The most distinctive feature of this site is a leucine that sits out in a loop of the target, between an aspartate and a glycine, offering a greasy side chain where loops more often show polar ones. Beside it runs a strand edge with free backbone groups, ending in acidic residues. The target is a lipoyl-binding domain-containing protein from Planctomycetota, and the binder is an 88-residue minibinder.

Target sequence: MSQPHDVQTGEQHPAPPVRRARLVVPDLGLGSASLAISLWLVGEGERVAAGDRVVEIVAGAATIDLEAPLDGRLIAILRDEDDPVAPGEVLAEFEGAS

Starting binder sequence: QRRREEEEEEELRRLRIKVYLVRGGRRHPLMTITYLFDEDEEDALRFLRQLAENLRGTAIVAYYFGEDEPLSVEVVQRGNTANLYISR

A model of the two together, with the target as the first chain:
């Protein structure tokens, strides 16, 4: 009944890390077409499920709806509607659920 | 006479393309692309092929709207090679 056996050590107590993800403008090989944000479909602080449409980008005849990369919450919008954007730019940050 | 230059399809057609990232045997949603065209299917298929060549490590599922029959296309990427599987 001595106290030593009940002690948990080390790694049993750390809080789970918060998962983060970024929404990035894809490189679709559209040449000289200009990319611009048309519409944000989700606002900062709103919950998302993986695959929910988040932002609409227009590129000539194509409309690109980028989708949430995880279940969680949109925590930061980094570019505004009508802003021109380029492949590789980070548009938003998400935080995973739980 | 002049209507020949203005003869157009009744309305624009849409190719809706679902793009997934394939990782560890699972598909993760990335984006949905809507491509508008007023020409024949060859233009839409050319656009889809260009996407496949630029989206390494992805799977593309395409749906075709504005025609009588939906077109289903699956792109399977292996390394630098993309294969298009077209079915009705």
């Amino acid at each position: 009944m001595s106290q030593p056996h009940d002690v948990q050590t080390g790694e049993q107590h750390p809080a789970p890390p918060v998962r983060r993800a970024r929404l990035v403008v894809p490189d679709l090989g559209l040449g000289s077409a200009s990319l611009a944000i048309s519409l944000w479909l989700v606002g900062e602080g709103e919950r998302v499920a993986a695959g929910d449409r988040v932002v609409e980008i227009v590129a000539g005849a194509a409309t690109i709806d980028l989708e949430a990369p995880l279940d969680g919450r949109l925590i930061a919008i980094l570019r505004d509607e009508d802003d021109p954007v380029a492949p590789g730019e980070v548009l938003a940050e998400f935080e995973g659920a739980s | 006479q002049r209507r020949r230059e203005e003869e157009e399809e009744e309305e624009l057609r849409r190719l809706r393309i679902k793009v997934y990232l394939v990782r560890g045997g699972r598909r993760h949603p990335l984006m949905t692309i809507t491509y508008l065209f007023d020409e024949d299917e060859e233009d839409a298929l050319r656009f889809l092929r260009q996407l496949a060549e630029n989206l390494r490590g992805t799977a593309i599922v395409a749906y075709y709207f504005g025609e009588d029959e939906p077109l289903s296309v699956e792109v399977v990427q292996r390394g630098n090679t993309a294969n298009l599987y077209i079915s009705r």

The leucine is the target's L28, with D27 and G29 on either side. In the starting design, the binder's second strand pairs with the target strand: binder L30, T32, T34 and L36 make backbone hydrogen bonds with target E67, D65, T63 and A61. Between them, binder M31, I33 and Y35 pack on the target. Binder helix 2 covers the loop, with F47 on L30 and A62, Q50 bonding to the backbone of G29, and L51, N54 and L55 around L28. Each variant below changes the incumbent, the best design so far. Everything here, poses and changes in binding alike, comes from a structure prediction model's scoring of the interface; nothing has been tested in the lab, and whether any of these designs binds is unknown.

The first variant combines E9R, Q50I and T58N, and the modelled interaction is essentially unchanged, so the incumbent stays. Binder positions 9 (helix 1) and 58 (a loop) have no steady target contact before or after. On helix 2, Q50 gives up its hydrogen bond to the backbone of target G29, and I50 packs on that glycine instead. Binder K18 also loses its salt bridge with target E67. One plausible reading is that the new packing offsets the lost polar contacts.

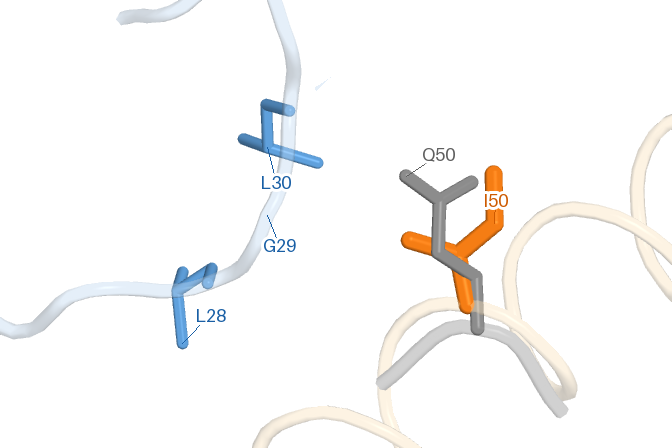
Swap Q50I beside target L28, G29 and L30, with the old side chain in gray, the new one in orange and the target in blue. The close-ups each come from a single predicted structure, whose polar contacts are dashed; the text counts only contacts that most of the models share.

Next come I33L, in binder strand 2, and Q50K, in helix 2. Together they are predicted to weaken binding, and the incumbent is kept. L33 still packs on target I64, as I33 did. K50 loses the hydrogen bond to the G29 backbone and only grazes G29 and L30. The lysine's charge probably finds no partner here, though the variant cannot separate the two swaps.

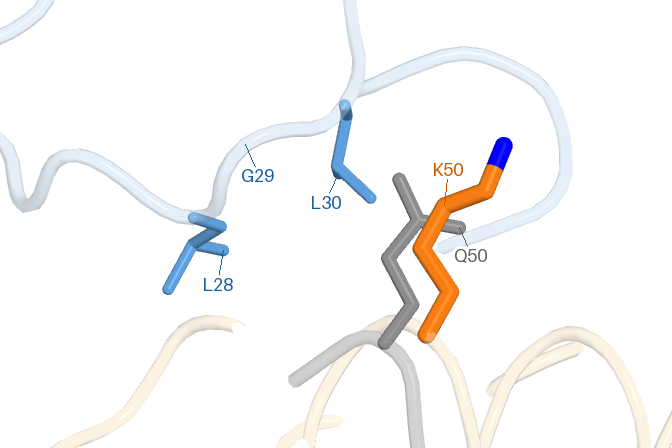
Swap Q50K near target L28, G29 and L30.

L30I and Q50H make up the next variant, which is computed to be neither favorable nor unfavorable; the incumbent does not change. In strand 2, I30 keeps the backbone pairing with target E67 and adds a second hydrogen bond from its own backbone. In helix 2, H50 bonds to the backbone of both L28 and G29 and packs on G29. Histidine, being polar, can plausibly stand in for glutamine, but the extra contacts bring no predicted gain.

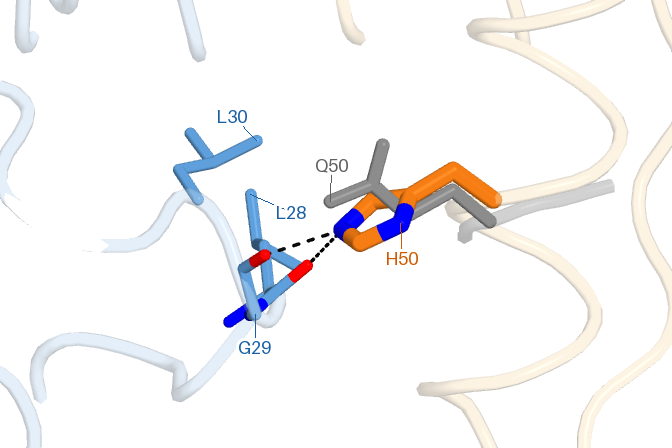
Swap Q50H near target L28, G29 and L30.

With P29K and L36A, at either end of binder strand 2, there is a predicted loss, and the design is not carried forward. P29 packs on target G51; K29 turns to E67 and forms a salt bridge with it. However, K18 loses its own bridge to E67, and T32 loses two hydrogen bonds to the same residue. A36 keeps the backbone pairing with A61. The new charge pair thus replaces contacts more than it adds to them, which may be why it does not help.

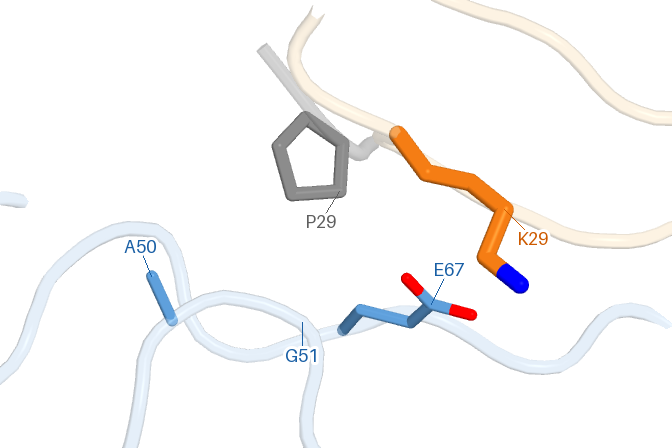
Swap P29K near target A50, G51 and E67.

F47G and L55M both fall in binder helix 2, and the modelled interaction gets much weaker. The incumbent stands. F47 packs on target L30 and A62, while G47 has no side chain to reach them. M55 only brushes L28, where L55 packed. Elsewhere, M31 loses I64 and Q50 loses its bond to G29. Losing the aromatic ring is the likeliest cause, although L55M was changed at the same time.

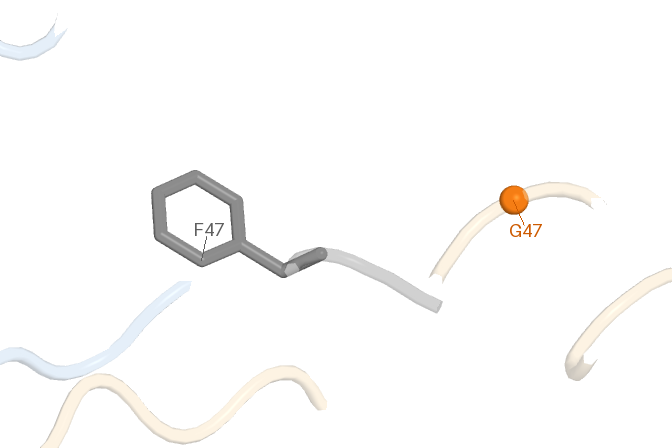
Swap F47G, with the old binder laid onto the new pose and no target residue close enough to be drawn.

The variant with P29E, T34V and L51M is predicted to weaken binding, so the incumbent remains. E29 brings a negative charge close to target E67, where P29 had packed on G51. V34 keeps its backbone pairing with T63, and M51 still packs on L28 from helix 2. T32 loses one backbone hydrogen bond to E67. Repulsion between like charges is a reasonable suspect, but it is not isolated from the other swaps.

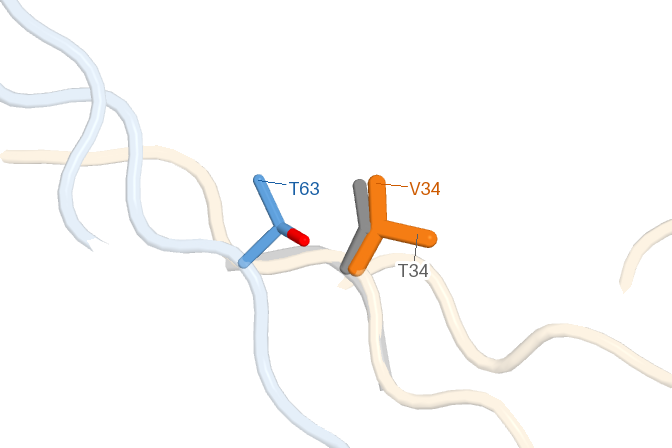
Swap T34V beside target T63.

N54S, T58S and V61A are tried together, and the result is a predicted gain: this variant becomes the new incumbent. In helix 2, N54 packs on target L28 and G29; the smaller S54 still packs on L28 and now hydrogen-bonds to its backbone. S58, in the loop, comes just within reach of D27, and position 61 in helix 3 touches nothing steadily either way. Some contacts vanish, including K18's salt bridge with E67. The serine's small polar side chain may suit the loop backbone, but no single swap can take the credit.

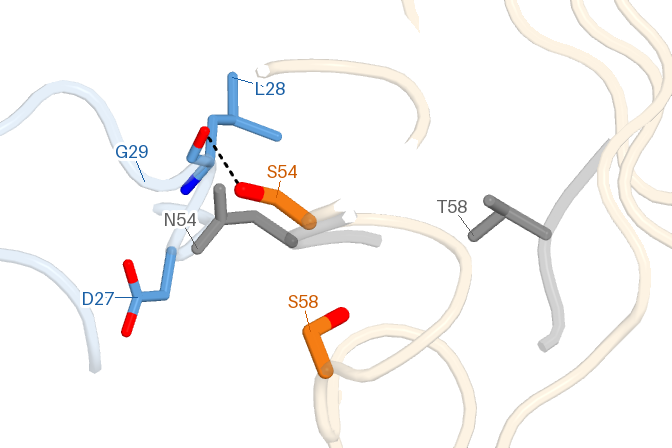
Swaps N54S and T58S near target D27, L28 and G29.

On this new background, M31F and A62L give a large predicted loss, and the incumbent is kept. In strand 2, F31 packs on the same four target residues as M31: P26, L28, I64 and L66. L62, in helix 3, has no steady contact, like the alanine before it. S54 and Y63 even gain hydrogen bonds to the target backbone, while L30 loses one to E67. The listed contacts do not explain a fall this large.

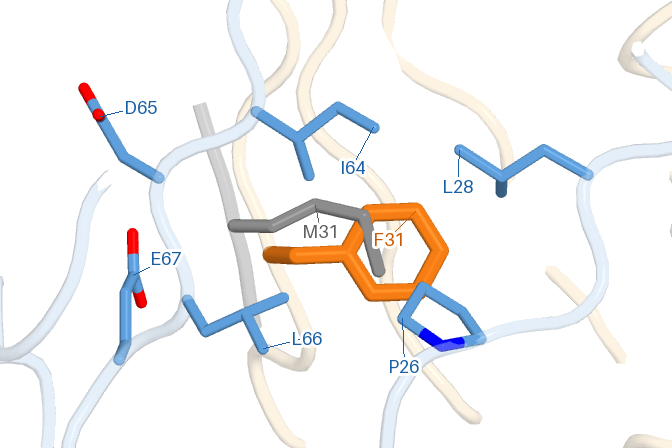
Swap M31F among target P26, L28, I64, D65, L66 and E67.

L55M, in helix 2, and Y64H, in helix 3, leave the predicted binding about level, and the incumbent stays as it is. Both L55 and M55 only skim target L28 in this comparison, and position 64 has no steady contact with either residue. S54 shifts its hydrogen bond from the backbone of L28 to that of G29. Swapping one flexible greasy side chain for another probably matters little where contact is already slight.

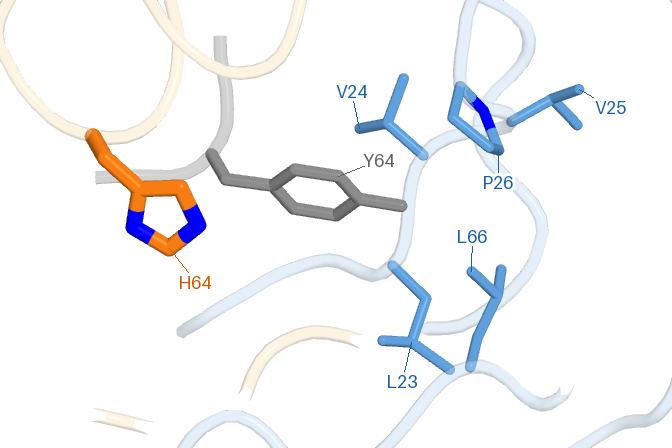
Swap Y64H, with target L23, V24, V25, P26 and L66 drawn.

P29Y, L30Q and L51P are then combined, and they are computed to be strongly unfavorable. The incumbent is unchanged. Before the swaps, P29 packs on target G51, L30 pairs with E67 and L51 packs on L28. Afterwards the model cannot place the binder convincingly, so the new contacts cannot be read. Proline tends to disrupt helices, which makes L51P a likely contributor, though not a proven one.

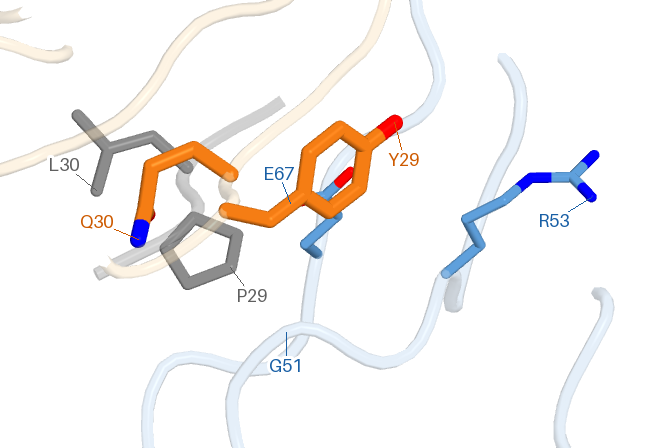
Swaps L30Q and P29Y laid onto the earlier design's pose, near target G51, R53 and E67.

L30I and L51A come next, and the modelled interaction gets stronger; this variant takes over as the incumbent. In strand 2, I30 keeps both of L30's backbone hydrogen bonds with target E67. In helix 2, A51 barely reaches L28, where L51 packed, yet I33 now packs on L28 and Q50 on G29. M31, in turn, loses L28. Shrinking residue 51 may make room for these rearrangements, but the two swaps arrive together.

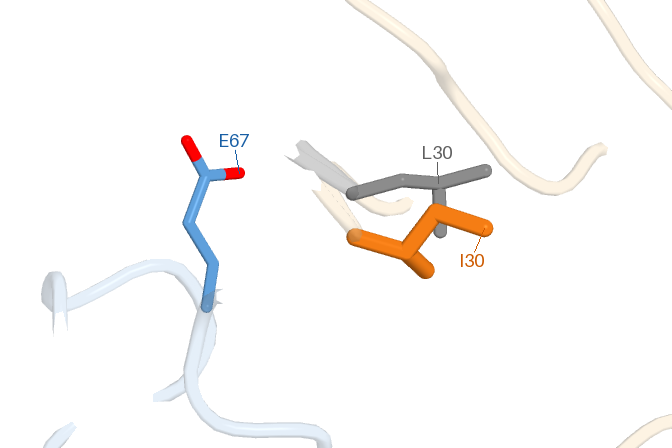
Swap L30I beside target E67.

In strand 2, P29V, T34I and Y35W bring a large predicted loss, and the incumbent holds. V29 packs on target E67, where P29 had only light contact with G51, E67 and A68. I34 keeps the backbone pairing with T63. W35 packs on A61 and A62, as Y35 did, and reaches L30 as well, while F47 loses A62. The bigger tryptophan may crowd F47, which shares that patch.

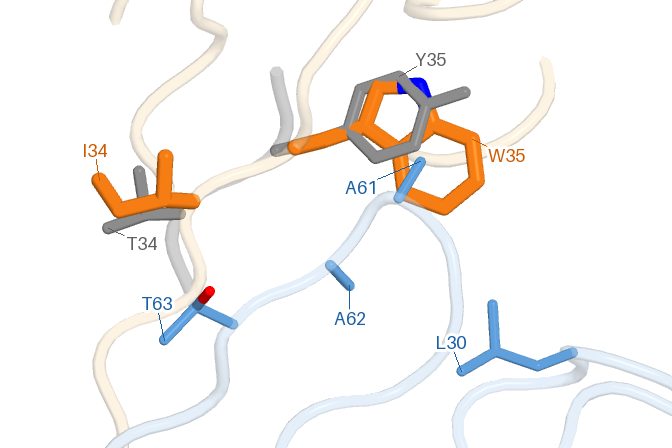
Swaps Y35W and T34I near target L30, A61, A62 and T63.

L36M, A59V and Y63V are predicted to weaken binding, so they are not kept. M36 retains the strand pairing with target A61. In helix 3, Y63 packs on R22 and V24, but V63 reaches neither, and V59 loses A59's faint touch on V24 and G88. L55 also drops its packing on L28. The shorter side chain at 63 plausibly leaves that edge of the target uncovered.

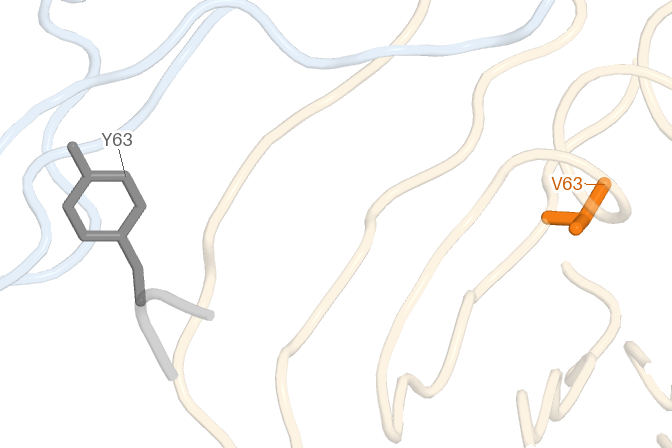
Swap Y63V, with the old binder laid onto the new pose and no target residue close enough to be drawn.

For R16K, A51S and Y63F, the outcome is a large predicted loss, and the incumbent survives. Position 16 in strand 1 has no steady contact in either form. S51 stays on the fringe of target L28, and F63 packs on R22 and V24 much as Y63 did, adding L23. The visible damage lies elsewhere: Q50 loses both its hydrogen bond and its packing at G29, and F47 loses A62. Why these swaps should cause that is not clear from the contacts.

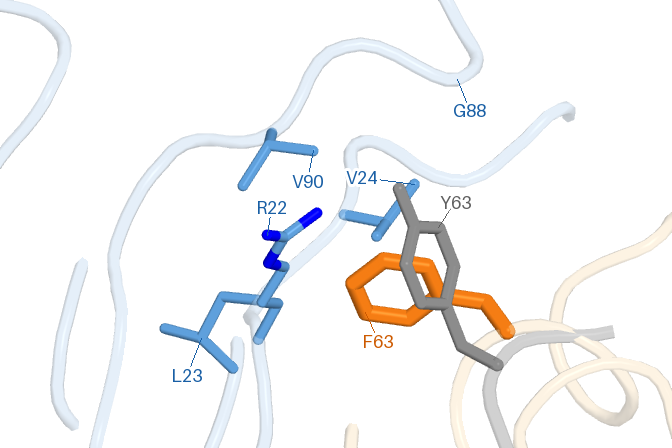
Swap Y63F near target R22, L23, V24, G88 and V90.

M31L, T34K and S54W together are computed to be strongly unfavorable; the incumbent is retained. L31 keeps its packing on target L66 but loses P26 and a backbone hydrogen bond to E67. K34 keeps its pairing with T63 and gains a salt bridge with D65. In helix 2, W54 packs on P26 and D27, giving up S54's contacts with L28 and G29. Tryptophan is probably too bulky for a spot where serine fits closely.

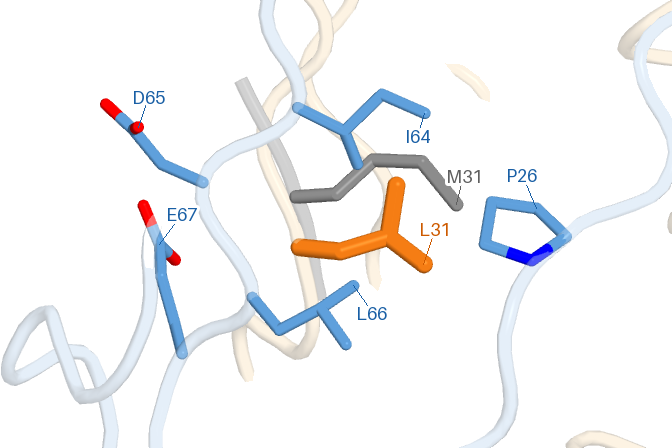
Swap M31L near target P26, I64, D65, L66 and E67.

The swaps L36D, A51N and I60N give another large predicted loss, with no change of incumbent. D36 barely touches target A61, where L36 had a backbone hydrogen bond. N51 hovers near L28 and L30. In helix 3, I60 packs on P26, whereas N60 turns to D27, packing on it and bonding to its backbone. Trading greasy contact for polar contact at 60 may be costly, but L36D could be just as much to blame.

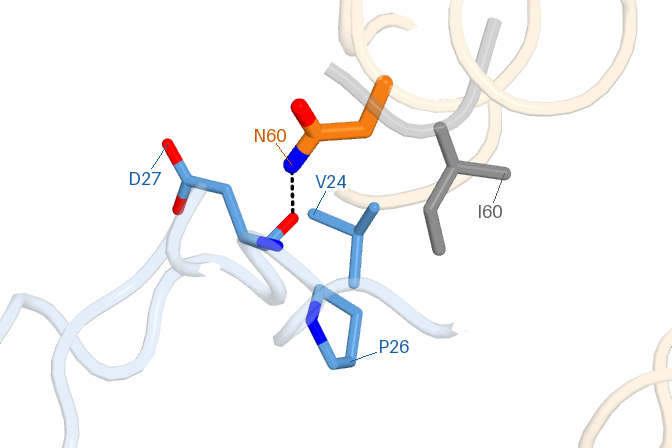
Swap I60N near target V24, P26 and D27.

I33K and Y35V, in strand 2, are combined with Y63E, in helix 3, and the modelled interaction becomes much weaker. The incumbent stays. I33 packs on target L28 and I64, Y35 on A61 and A62, and Y63 on R22 and V24. With all three replaced, the model finds no pose it trusts, so no new contacts can be described. Putting charge at 33, against two greasy residues, is a likely part of the problem.

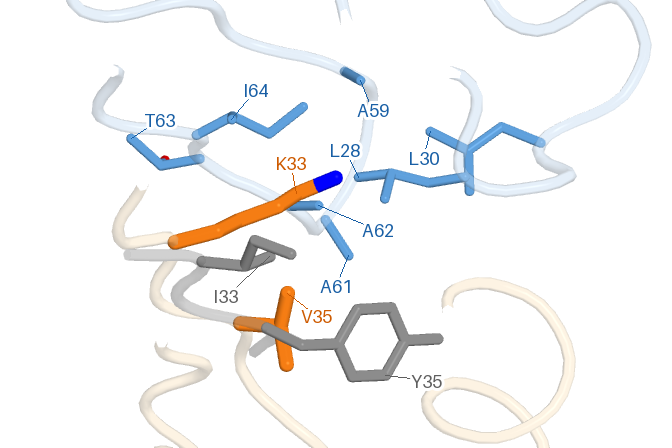
Swaps I33K and Y35V laid onto the earlier design's pose, near target L28, L30, A59, A61, A62, T63 and I64.

The overall best is therefore the variant that added L30I and L51A to N54S, T58S and V61A. It shows a large predicted gain over the starting design, with a confidently modelled interface.

Final binder sequence: QRRREEEEEEELRRLRIKVYLVRGGRRHPIMTITYLFDEDEEDALRFLRQAAESLRGSAIAAYYFGEDEPLSVEVVQRGNTANLYISR

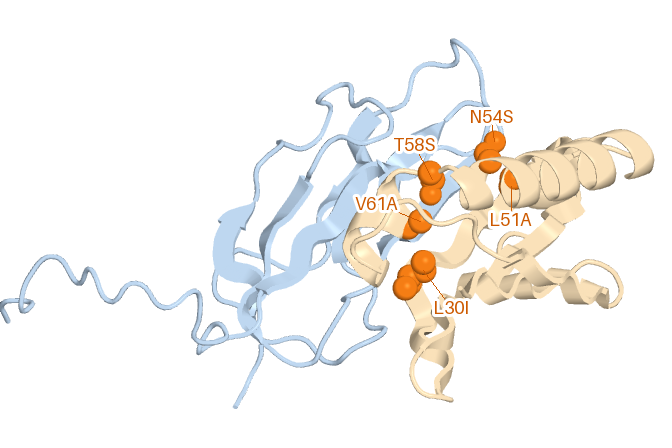
The whole final complex, with the target in pale blue, the binder in pale orange and the side chains changed from the start as orange spheres.

What the predictions favor for this target is a binder strand paired with the A61 to E67 edge and a helix laid over L28. Along the strand, I33 should stay greasy to meet L28 and I64, and M31 is best left alone, since phenylalanine and leucine there both came with large losses. Y35 suits A61 and A62; neither tryptophan nor valine replaced it successfully. Position 30 accepts leucine or isoleucine, both of which keep the backbone bonds to E67. No change at 29, 34 or 36 appeared in a winning variant, even when a salt bridge was gained, though other swaps were always present.

On the helix, F47 supplies an aromatic ring for L30 and A62, and a small residue at 54, serine here, sits well against L28 and G29. Position 50 tolerates glutamine, histidine or isoleucine better than lysine. Alanine works at 51 in the best design, while proline, serine and asparagine there all came with large losses. In helix 3, I60 covers P26 and Y63 covers R22 and V24, and every replacement tried at either came with a loss. The things to avoid are charge facing the greasy patch, negative charge near E67, and bulk at 54. Most of these lessons rest on swaps made together, so they are best treated as leads rather than rules.